# Mutating a minibinder against a bacterial Nudix hydrolase domain

The starting design was a 94-residue helical minibinder, modelled against a bacterial Nudix hydrolase domain-containing protein.

Target sequence: MAEQADGRRFGAYGMVLAPEGIVFIEKPGKGRGLEFPGGHGEPEDDSLEECFERELNEETGVHVAPENMRLIDKPRVLPTHTSGIFLAQIARLPKTLKKQNEDEAGRVTEIVHVLTLKKVRSMRSRIFPPHLRYLDMALKMLDLSKFEKN

Starting design: MAKIKTKKELKELVEEVKEFMYDEIFKKLGKNSKLAKIQLKKFDKLIEKFEKMIEANPDLEENEDEIEDLEEQFLLELASYFDEIEEASELLKK

The two are predicted to dock like this:
Amino acid sequence: MAEQADGRRFGAYGMVLAPEGIVFIEKPGKGRGLEFPGGHGEPEDDSLEECFERELNEETGVHVAPENMRLIDKPRVLPTHTSGIFLAQIARLPKTLKKQNEDEAGRVTEIVHVLTLKKVRSMRSRIFPPHLRYLDMALKMLDLSKFEKN
Amino acid sequence: MAKIKTKKELKELVEEVKEFMYDEIFKKLGKNSKLAKIQLKKFDKLIEKFEKMIEANPDLEENEDEIEDLEEQFLLELASYFDEIEEASELLKK
């Protein structure tokens, strides 16, 4: 279902954290920096969680079941769109982790980055600003914000 | 609203959002508050940014993927701004 019952579209994005690091997407040429995996809902998605499950797998090769997702904050409701932002902590990145995705012409449309927490902290200015807020909220949920050893 | 496929539809989304957000800012922060004036200025800058991006992009008339990318960016940036409004509103309740 690409739309919710009230005619709104939906989208789902999320922070995937593994011992190897946090998964980000770069979209070359878009000027958005590093962002969380995710995207718009499609007819087959029955929930925000299923939307994120599908988008995450398509973009990165990572699979997270809906029951293993935590909503970072309440869904964002806008006039024509509802979005969910999830946190998924996993034991390990898969061997099948994608490095990039390409369109039909072979042009790279997405690059997968895995950044350690230390690297993320040093590279905050390169992260897509709307996702920085959620990054900080997720680190607080995981009690990781206290790694601020000044 | 159905999937946005044209530059005209994207412009219409931006205008609809303007009306909605002005009402939300006044509703949550108070029409005569200094905080509402600050947030209105931030919102106006966000809208001006996207109006310019839409007008400056020659590919929008021919490329549904580019329209979808701009819509997604707009909605994500708007959601982050909405969080700012909500946090400001929560501070006023204390």
């Amino acid at each position: 279902m690409a739309e919710q019952a009230d005619g709104r579209r939906f989208g789902a994005y999320g922070m995937v954290l593994a011992p190897e690091g946090i998964v980000f997407i770069e979209k070359p040429g878009k000027g958005r920096g590093l962002e969380f995996p995710g995207g718009h809902g499609e007819p087959e998605d029955d929930s925000l969680e299923e939307c994120f499950e599908r988008e995450l797998n398509e973009e990165t090769g990572v699979h997270v079941a809906p029951e293993n997702m935590r909503l970072i904050d309440k869904p964002r409701v806008l006039p024509t769109h509802t979005s969910g932002i999830f946190l998924a902590q996993i034991a390990r990145l898969p061997k099948t982790l994608k490095k990039q995705n390409e369109d039909e012409a072979g042009r790279v449309t997405e690059i997968v980055h895995v950044l350690t927490l230390k690297k993320v902290r040093s590279m905050r200015s390169r992260i897509f600003p709307p996702h920085l807020r959620y990054l900080d909220m997720a680190l607080k949920m995981l009690d990781l914000s206290k790694f601020e050893k000044n | 609203m159905a999937k946005i496929k044209t530059k005209k539809e994207l412009k219409e989304l931006v205008e609809e959002v303007k009306e909605f957000m002005y009402d939300e800012i006044f509703k949550k922060l108070g029409k005569n508050s200094k905080l509402a004036k600050i947030q209105l200025k931030k919102f106006d800058k966000l809208i001006e940014k996207f109006e310019k991006m839409i007008e400056a992009n020659p590919d929008l008339e021919e490329n549904e993927d580019e329209i979808e990318d701009l819509e997604e960016q707009f909605l994500l940036e708007l959601a982050s701004y909405f969080d700012e409004i909500e946090e400001a509103s929560e501070l006023l309740k204390k």

The binder's third helix made most of the interface. Its acidic early turns faced the target's Arg9, Lys27, Lys30 and Arg32, its middle lay against target Tyr13, Leu78, His81, Phe128 and Pro130, and its far end reached target Arg76 and Arg133. The binder's N-terminus and first helix rested near target Pro79 and Thr80.

All structures and binding effects here came from computation, not experiment. Each candidate was built on, and compared with, the best design so far, called the working design.

## Candidate 1: E86D

E86D ranked worse and was dropped. Binder Glu86, in the third helix, had no stable target contact, and the mutant could not be placed with confidence, so the contacts left the loss unexplained.

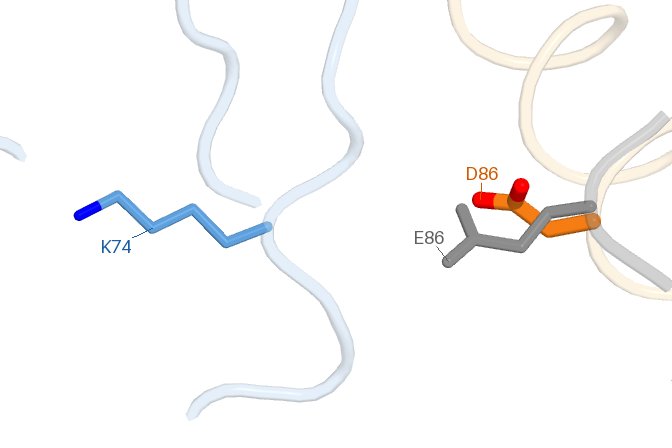
E86D near target Lys74, with the old side chain in gray, the new one in orange and target residues in blue. Dashes in these pictures mark polar contacts in a single prediction; the text follows the consensus of the predictions, so the two can differ.

## Candidate 2: D69E

D69E was predicted to be neutral and was not kept. The longer side chain exchanged a salt bridge with target Lys30 for bridges with target Lys27 and Arg32. This basic patch apparently accommodated either acid.

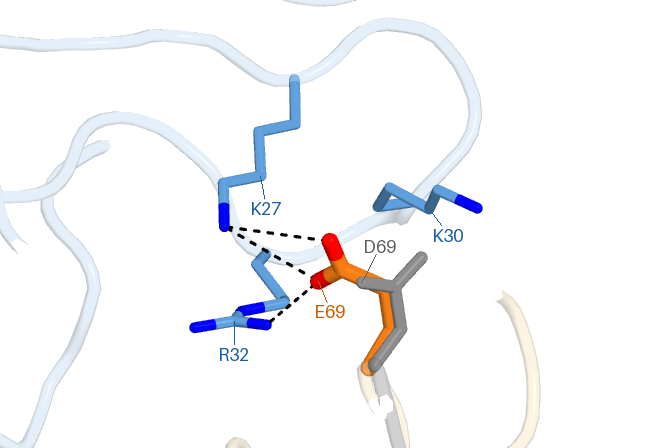
D69E with target Lys27, Lys30 and Arg32.

## Candidate 3: E84P and E86K

With E84P and E86K, predicted binding was weaker, and both were discarded. Neither glutamate had held a steady contact, and the mutant had no reliable pose. Proline may have disturbed the third helix, or lysine may have been repelled by nearby basic target residues.

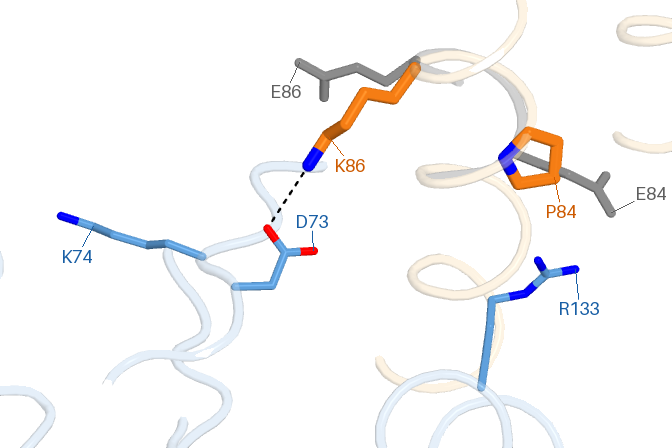
E84P and E86K near target Asp73, Lys74 and Arg133.

## Candidate 4: L76H

L76H ranked better and became the working design. Midway along the third helix, leucine had packed against target Tyr13, Phe128 and Pro130. Histidine kept that packing and also reached target His131, forming a hydrogen bond. A ring with polar atoms probably suited this partly polar site, even though binder Asp83 lost its hydrogen bond to target Tyr134.

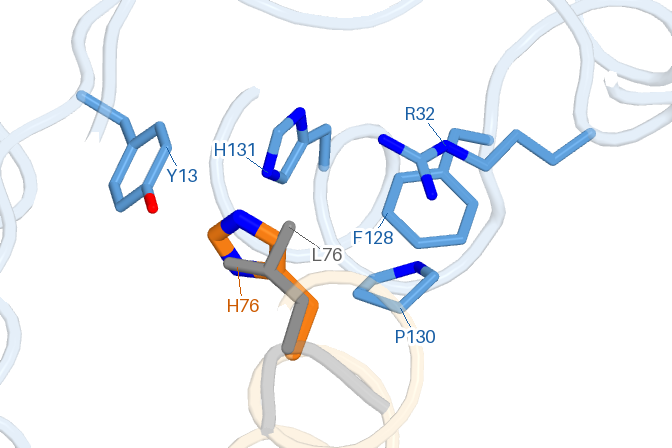
L76H among target Tyr13, Phe128, Pro130 and His131.

## Candidate 5: K3Y

K3Y was predicted to be deleterious and was rejected. In the binder's N-terminal loop, lysine had lain against target Arg9, whereas tyrosine found no lasting partner. The pose shifted and binder Met1 lost its backbone hydrogen bond to target Gly7, suggesting that this loop helped position the binder.

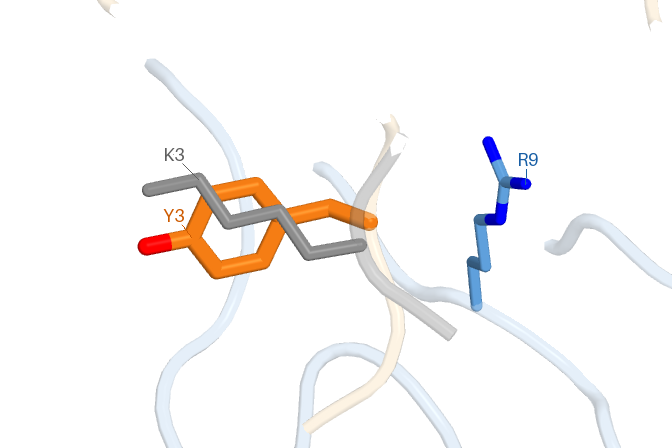
K3Y beside target Arg9.

## Candidate 6: D83L

D83L ranked about the same, leaving the working design unchanged. Aspartate had formed salt bridges with target Arg76 and Arg133. Leucine instead packed against those arginines and target Tyr134 and Met137, so nonpolar contact may have offset the lost charge pairing.

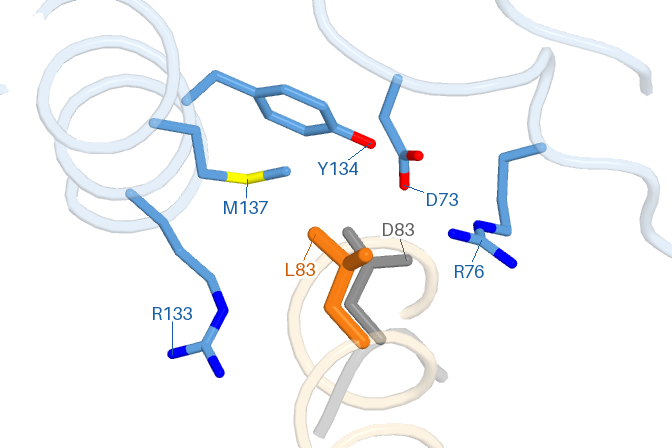
D83L with target Arg76, Arg133, Tyr134 and Met137.

## Candidate 7: E71L and E72D

Combining E71L and E72D ranked far worse, and the pair was dropped. Binder Glu71 had paired with target Arg9, while binder Glu72 had hydrogen-bonded to target Tyr13 and paired with target Lys27 and Arg32. Removing one charge and shortening the other side chain could have disrupted this network, but no dependable pose emerged to show how.

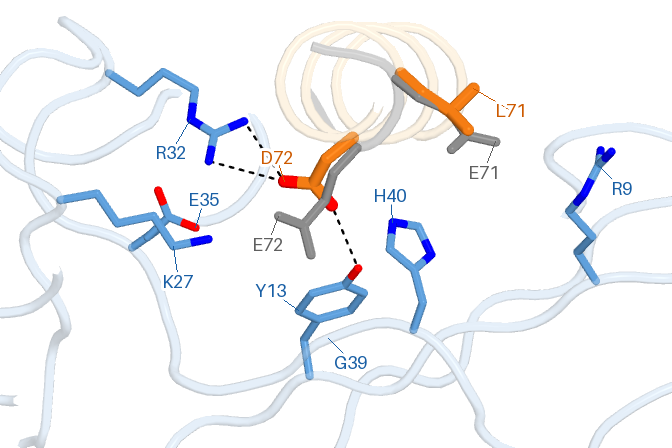
E71L and E72D near target Arg9, Tyr13, Lys27 and Arg32.

## Candidate 8: Q73W

Q73W gave weaker predicted binding and was not retained. Like glutamine, tryptophan lay against target Arg32 and Phe128, but its bulk perhaps crowded its neighbors. Binder Glu77 lost contact with target Phe128, and binder Leu75 with target Leu78.

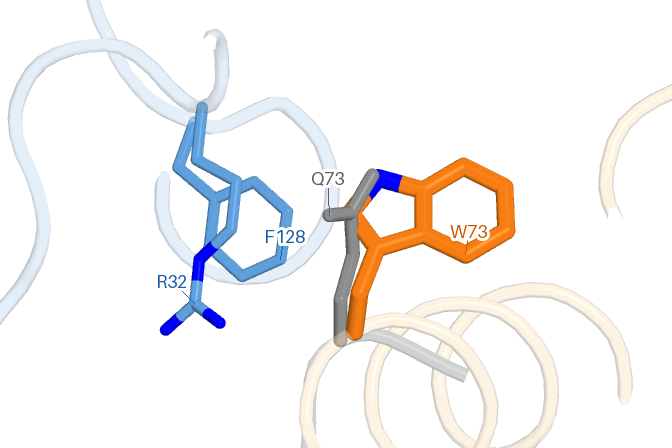
Q73W beside target Arg32 and Phe128.

## Candidate 9: Q73M and E87K

Q73M with E87K was predicted to be strongly deleterious, and neither was kept. Methionine replaced the polar amide beside target Arg32, and lysine reversed a charge that had paired with target Arg133. Either could have mattered, and the resulting pose was too uncertain to interpret.

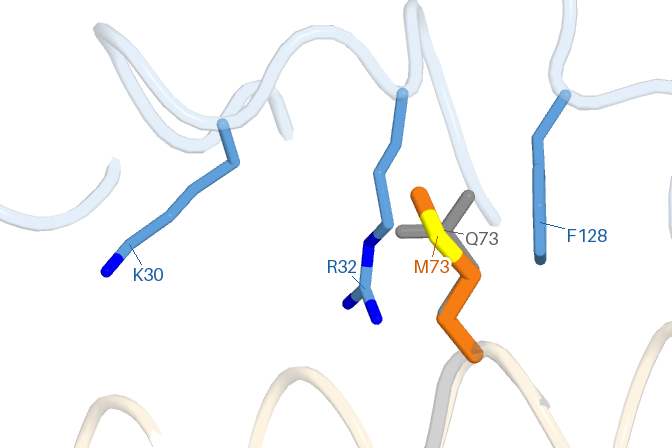
Q73M near target Lys30, Arg32 and Phe128.

## Candidate 10: E16L

E16L left predicted binding essentially unchanged and was set aside. In the binder's first helix, glutamate had only grazed target Thr80, and leucine made no persistent contact. The position seemed too peripheral for added hydrophobicity to help.

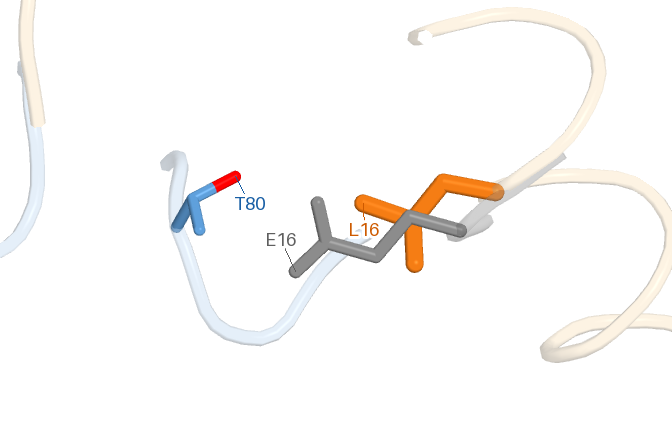
E16L near target Thr80.

## Candidate 11: E72M

E72M was predicted to be beneficial and joined the working design. Methionine still packed against target Tyr13, but gave up glutamate's hydrogen bond to it and the salt bridges with target Lys27 and Arg32. It also removed a negative charge close to target Glu35, which may have outweighed those losses. Alongside it, binder Gln73 gained a hydrogen bond to target Arg32, and farther away binder Glu86 paired with target Lys74.

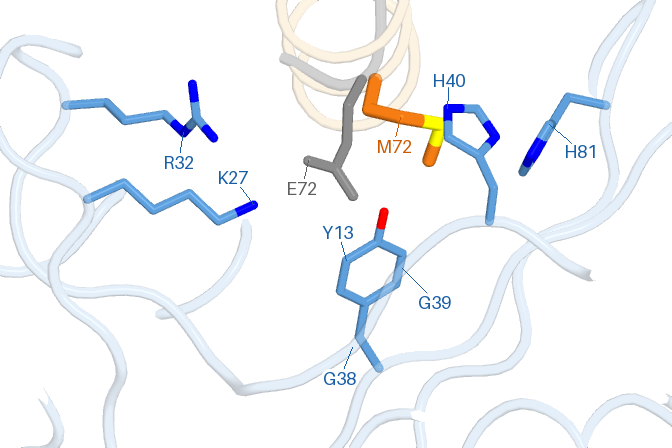
E72M with target Tyr13, Lys27, Arg32 and His40.

## Candidate 12: K31G and M72K

K31G together with M72K ranked worse, so the working design stood. Binder position 31, in a loop, had no steady target contact before or after. Binder Lys72 kept the packing on target Tyr13 and paired with target Glu35, but sat near the positive target Lys27 and Arg32. Repulsion or a looser glycine loop might have contributed; the two mutations were not separated.

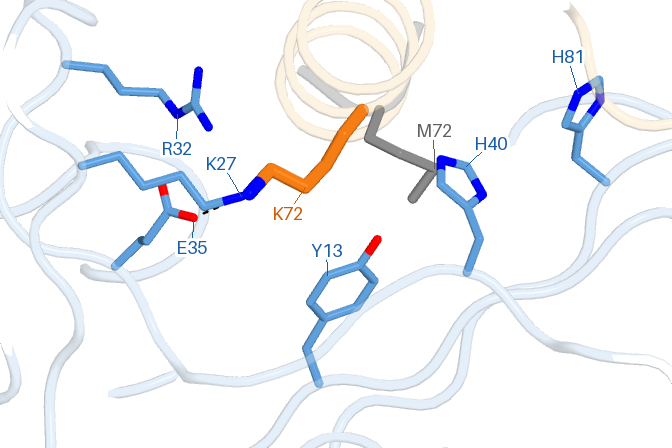
M72K with target Tyr13, Lys27, Arg32 and Glu35.

## Candidate 13: M1K and L75V

The pair M1K and L75V was predicted to be neutral and was not adopted. Binder Lys1 stayed against target Thr80 but lost the backbone hydrogen bond to target Gly7. The shorter binder Val75 touched target His81 but no longer target Leu78. Gains elsewhere, including a hydrogen bond from binder Glu71 to target His81, may have compensated.

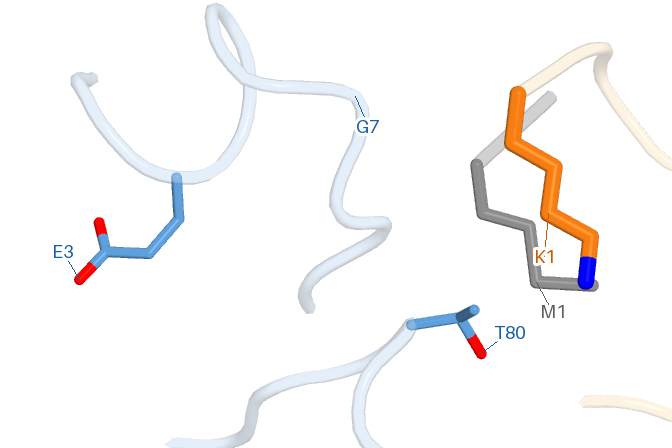
M1K near target Glu3, Gly7 and Thr80.

## Candidate 14: E84D and E86D

Predicted binding was stronger with E84D and E86D, and both were carried forward. Binder Glu84 had scarcely reached target Arg133, whereas aspartate formed a salt bridge with it. Binder Asp86 preserved the pairing with target Lys74, and binder Ser80 gained a backbone hydrogen bond with target Arg133. Tighter engagement of that arginine was a plausible explanation. E86D alone had ranked worse, but in a different background, so neither mutation could take sole credit.

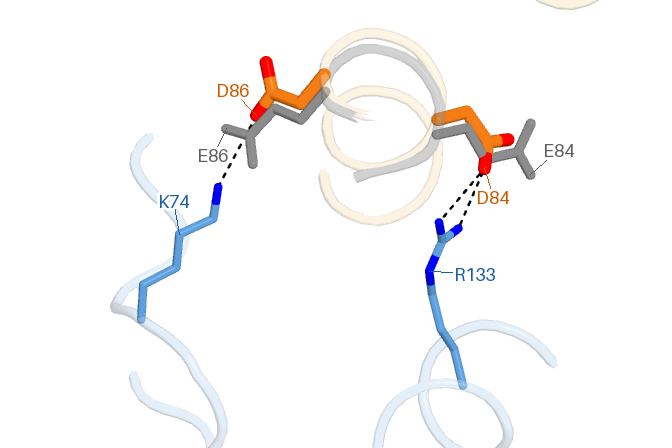
E84D and E86D with target Lys74 and Arg133.

## Candidate 15: M72K and F82R

M72K with F82R ranked better, and both entered the working design. Binder Lys72 again packed on target Tyr13 and paired with target Glu35, close to target Lys27 and Arg32. Binder Arg82 retained phenylalanine's contact with target Leu78 and added a hydrogen bond to the backbone of target Val77. Since M72K had also appeared in a poorer candidate, that bond was a tempting explanation, but F82R was never tried alone.

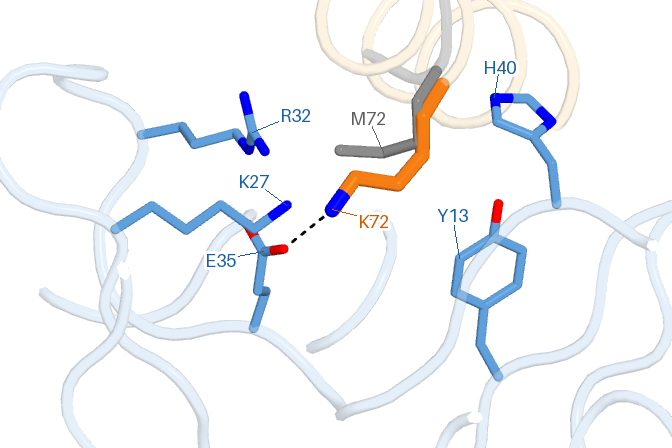
M72K among target Tyr13, Lys27, Arg32 and Glu35.

## Candidate 16: Q73H

Q73H weakened predicted binding and was discarded. Histidine still lay against target Arg32 and Phe128 but lost glutamine's hydrogen bond to the arginine. Together with the tryptophan and methionine candidates, this suggested that a slender, polar side chain fitted best here.

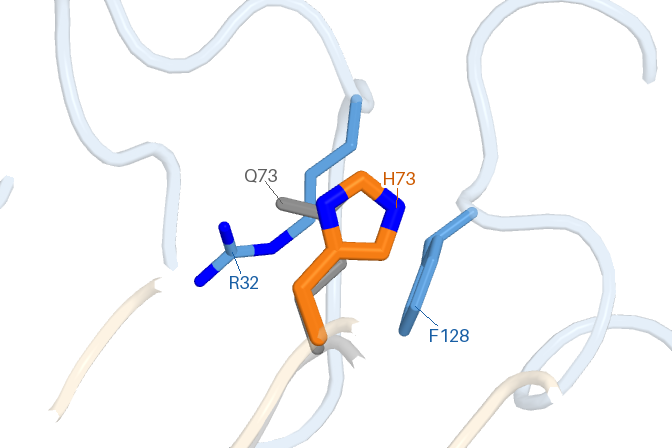
Q73H beside target Arg32 and Phe128.

## Candidate 17: L75I

L75I was predicted to be beneficial and was kept. Isoleucine contacted target Leu78 and His81, as leucine had, whereas valine had reached only the histidine. Different branching at the same size may have fitted more snugly, although the contacts did not clearly explain the gain. Elsewhere, binder Met1 gained packing on target Thr80, and binder Asp83 lost its salt bridge with target Arg133.

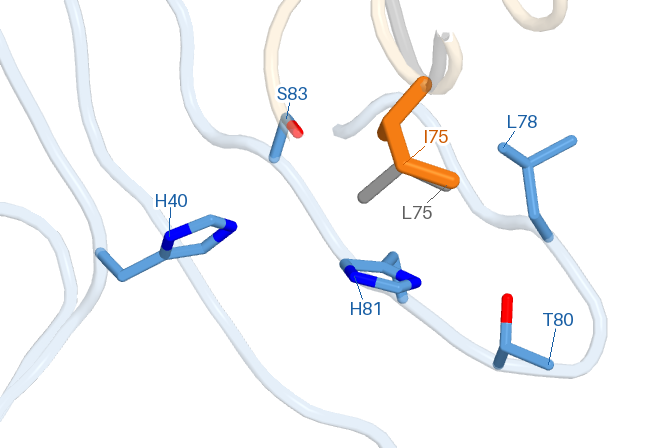
L75I with target Leu78, Thr80 and His81.

## Candidate 18: L13M and E68D

L13M and E68D together made no clear difference to the ranking and were not taken forward. In the first helix, binder Met13 kept contact with target Thr80 but lost target His81. Binder Asp68 retained the salt bridge to target Arg9 and the hydrogen bond to target His40, while packing less against the latter. The preserved polar contacts may have been enough.

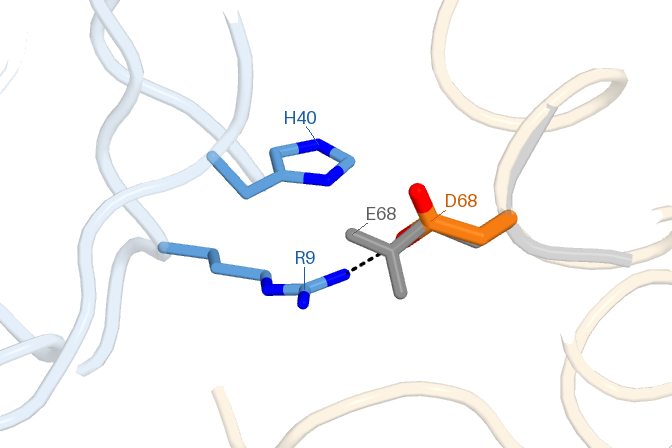
E68D with target Arg9 and His40.

## The final design

Candidate 17 was the best overall. It ranked far better than the start and had a confidently predicted interface. Its mutations relative to the start, all in the third helix, were E72K, L75I, L76H, F82R, E84D and E86D.

Final sequence: MAKIKTKKELKELVEEVKEFMYDEIFKKLGKNSKLAKIQLKKFDKLIEKFEKMIEANPDLEENEDEIEDLEKQFIHELASYRDDIDEASELLKK

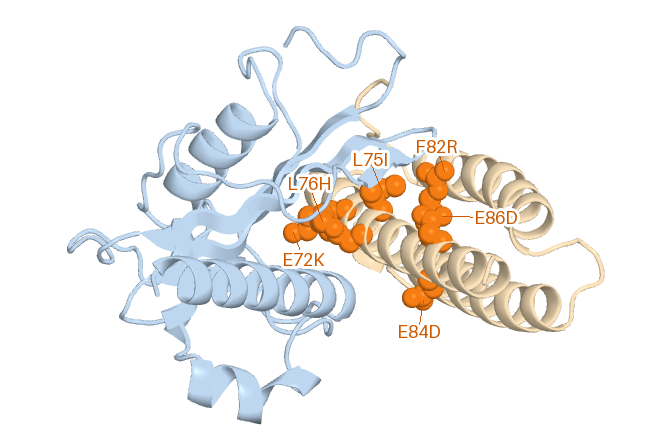
The final complex, with the target in pale blue, the binder in pale orange and side chains that differ from the start as orange spheres.

## What the predictions favored

The predictions favored a helix with a well-packed middle and acidic flanks. Centrally, binder position 76 did best with histidine, which packed against target Tyr13, Phe128 and Pro130 and hydrogen-bonded to target His131. Binder position 75 favored isoleucine against target Leu78 and His81, and position 73 favored glutamine beside target Arg32. Binder position 72 appeared to suit a long, non-acidic side chain against target Tyr13. Arginine at binder position 82 reached the target backbone, though its benefit was seen only alongside Lys72.

On one flank, acids at binder positions 66, 68, 69 and 71 met target Arg9, Lys27, Lys30 and Arg32. On the other, acids at binder positions 83, 84, 86 and 87 met target Lys74, Arg76 and Arg133, although position 83 also tolerated leucine.

The predictions argued against rings at binder position 73 and tyrosine at position 3. From paired mutations only, they also cautioned against proline or lysine in the acidic end of the third helix, and against removing the charge at binder position 71 while shortening position 72.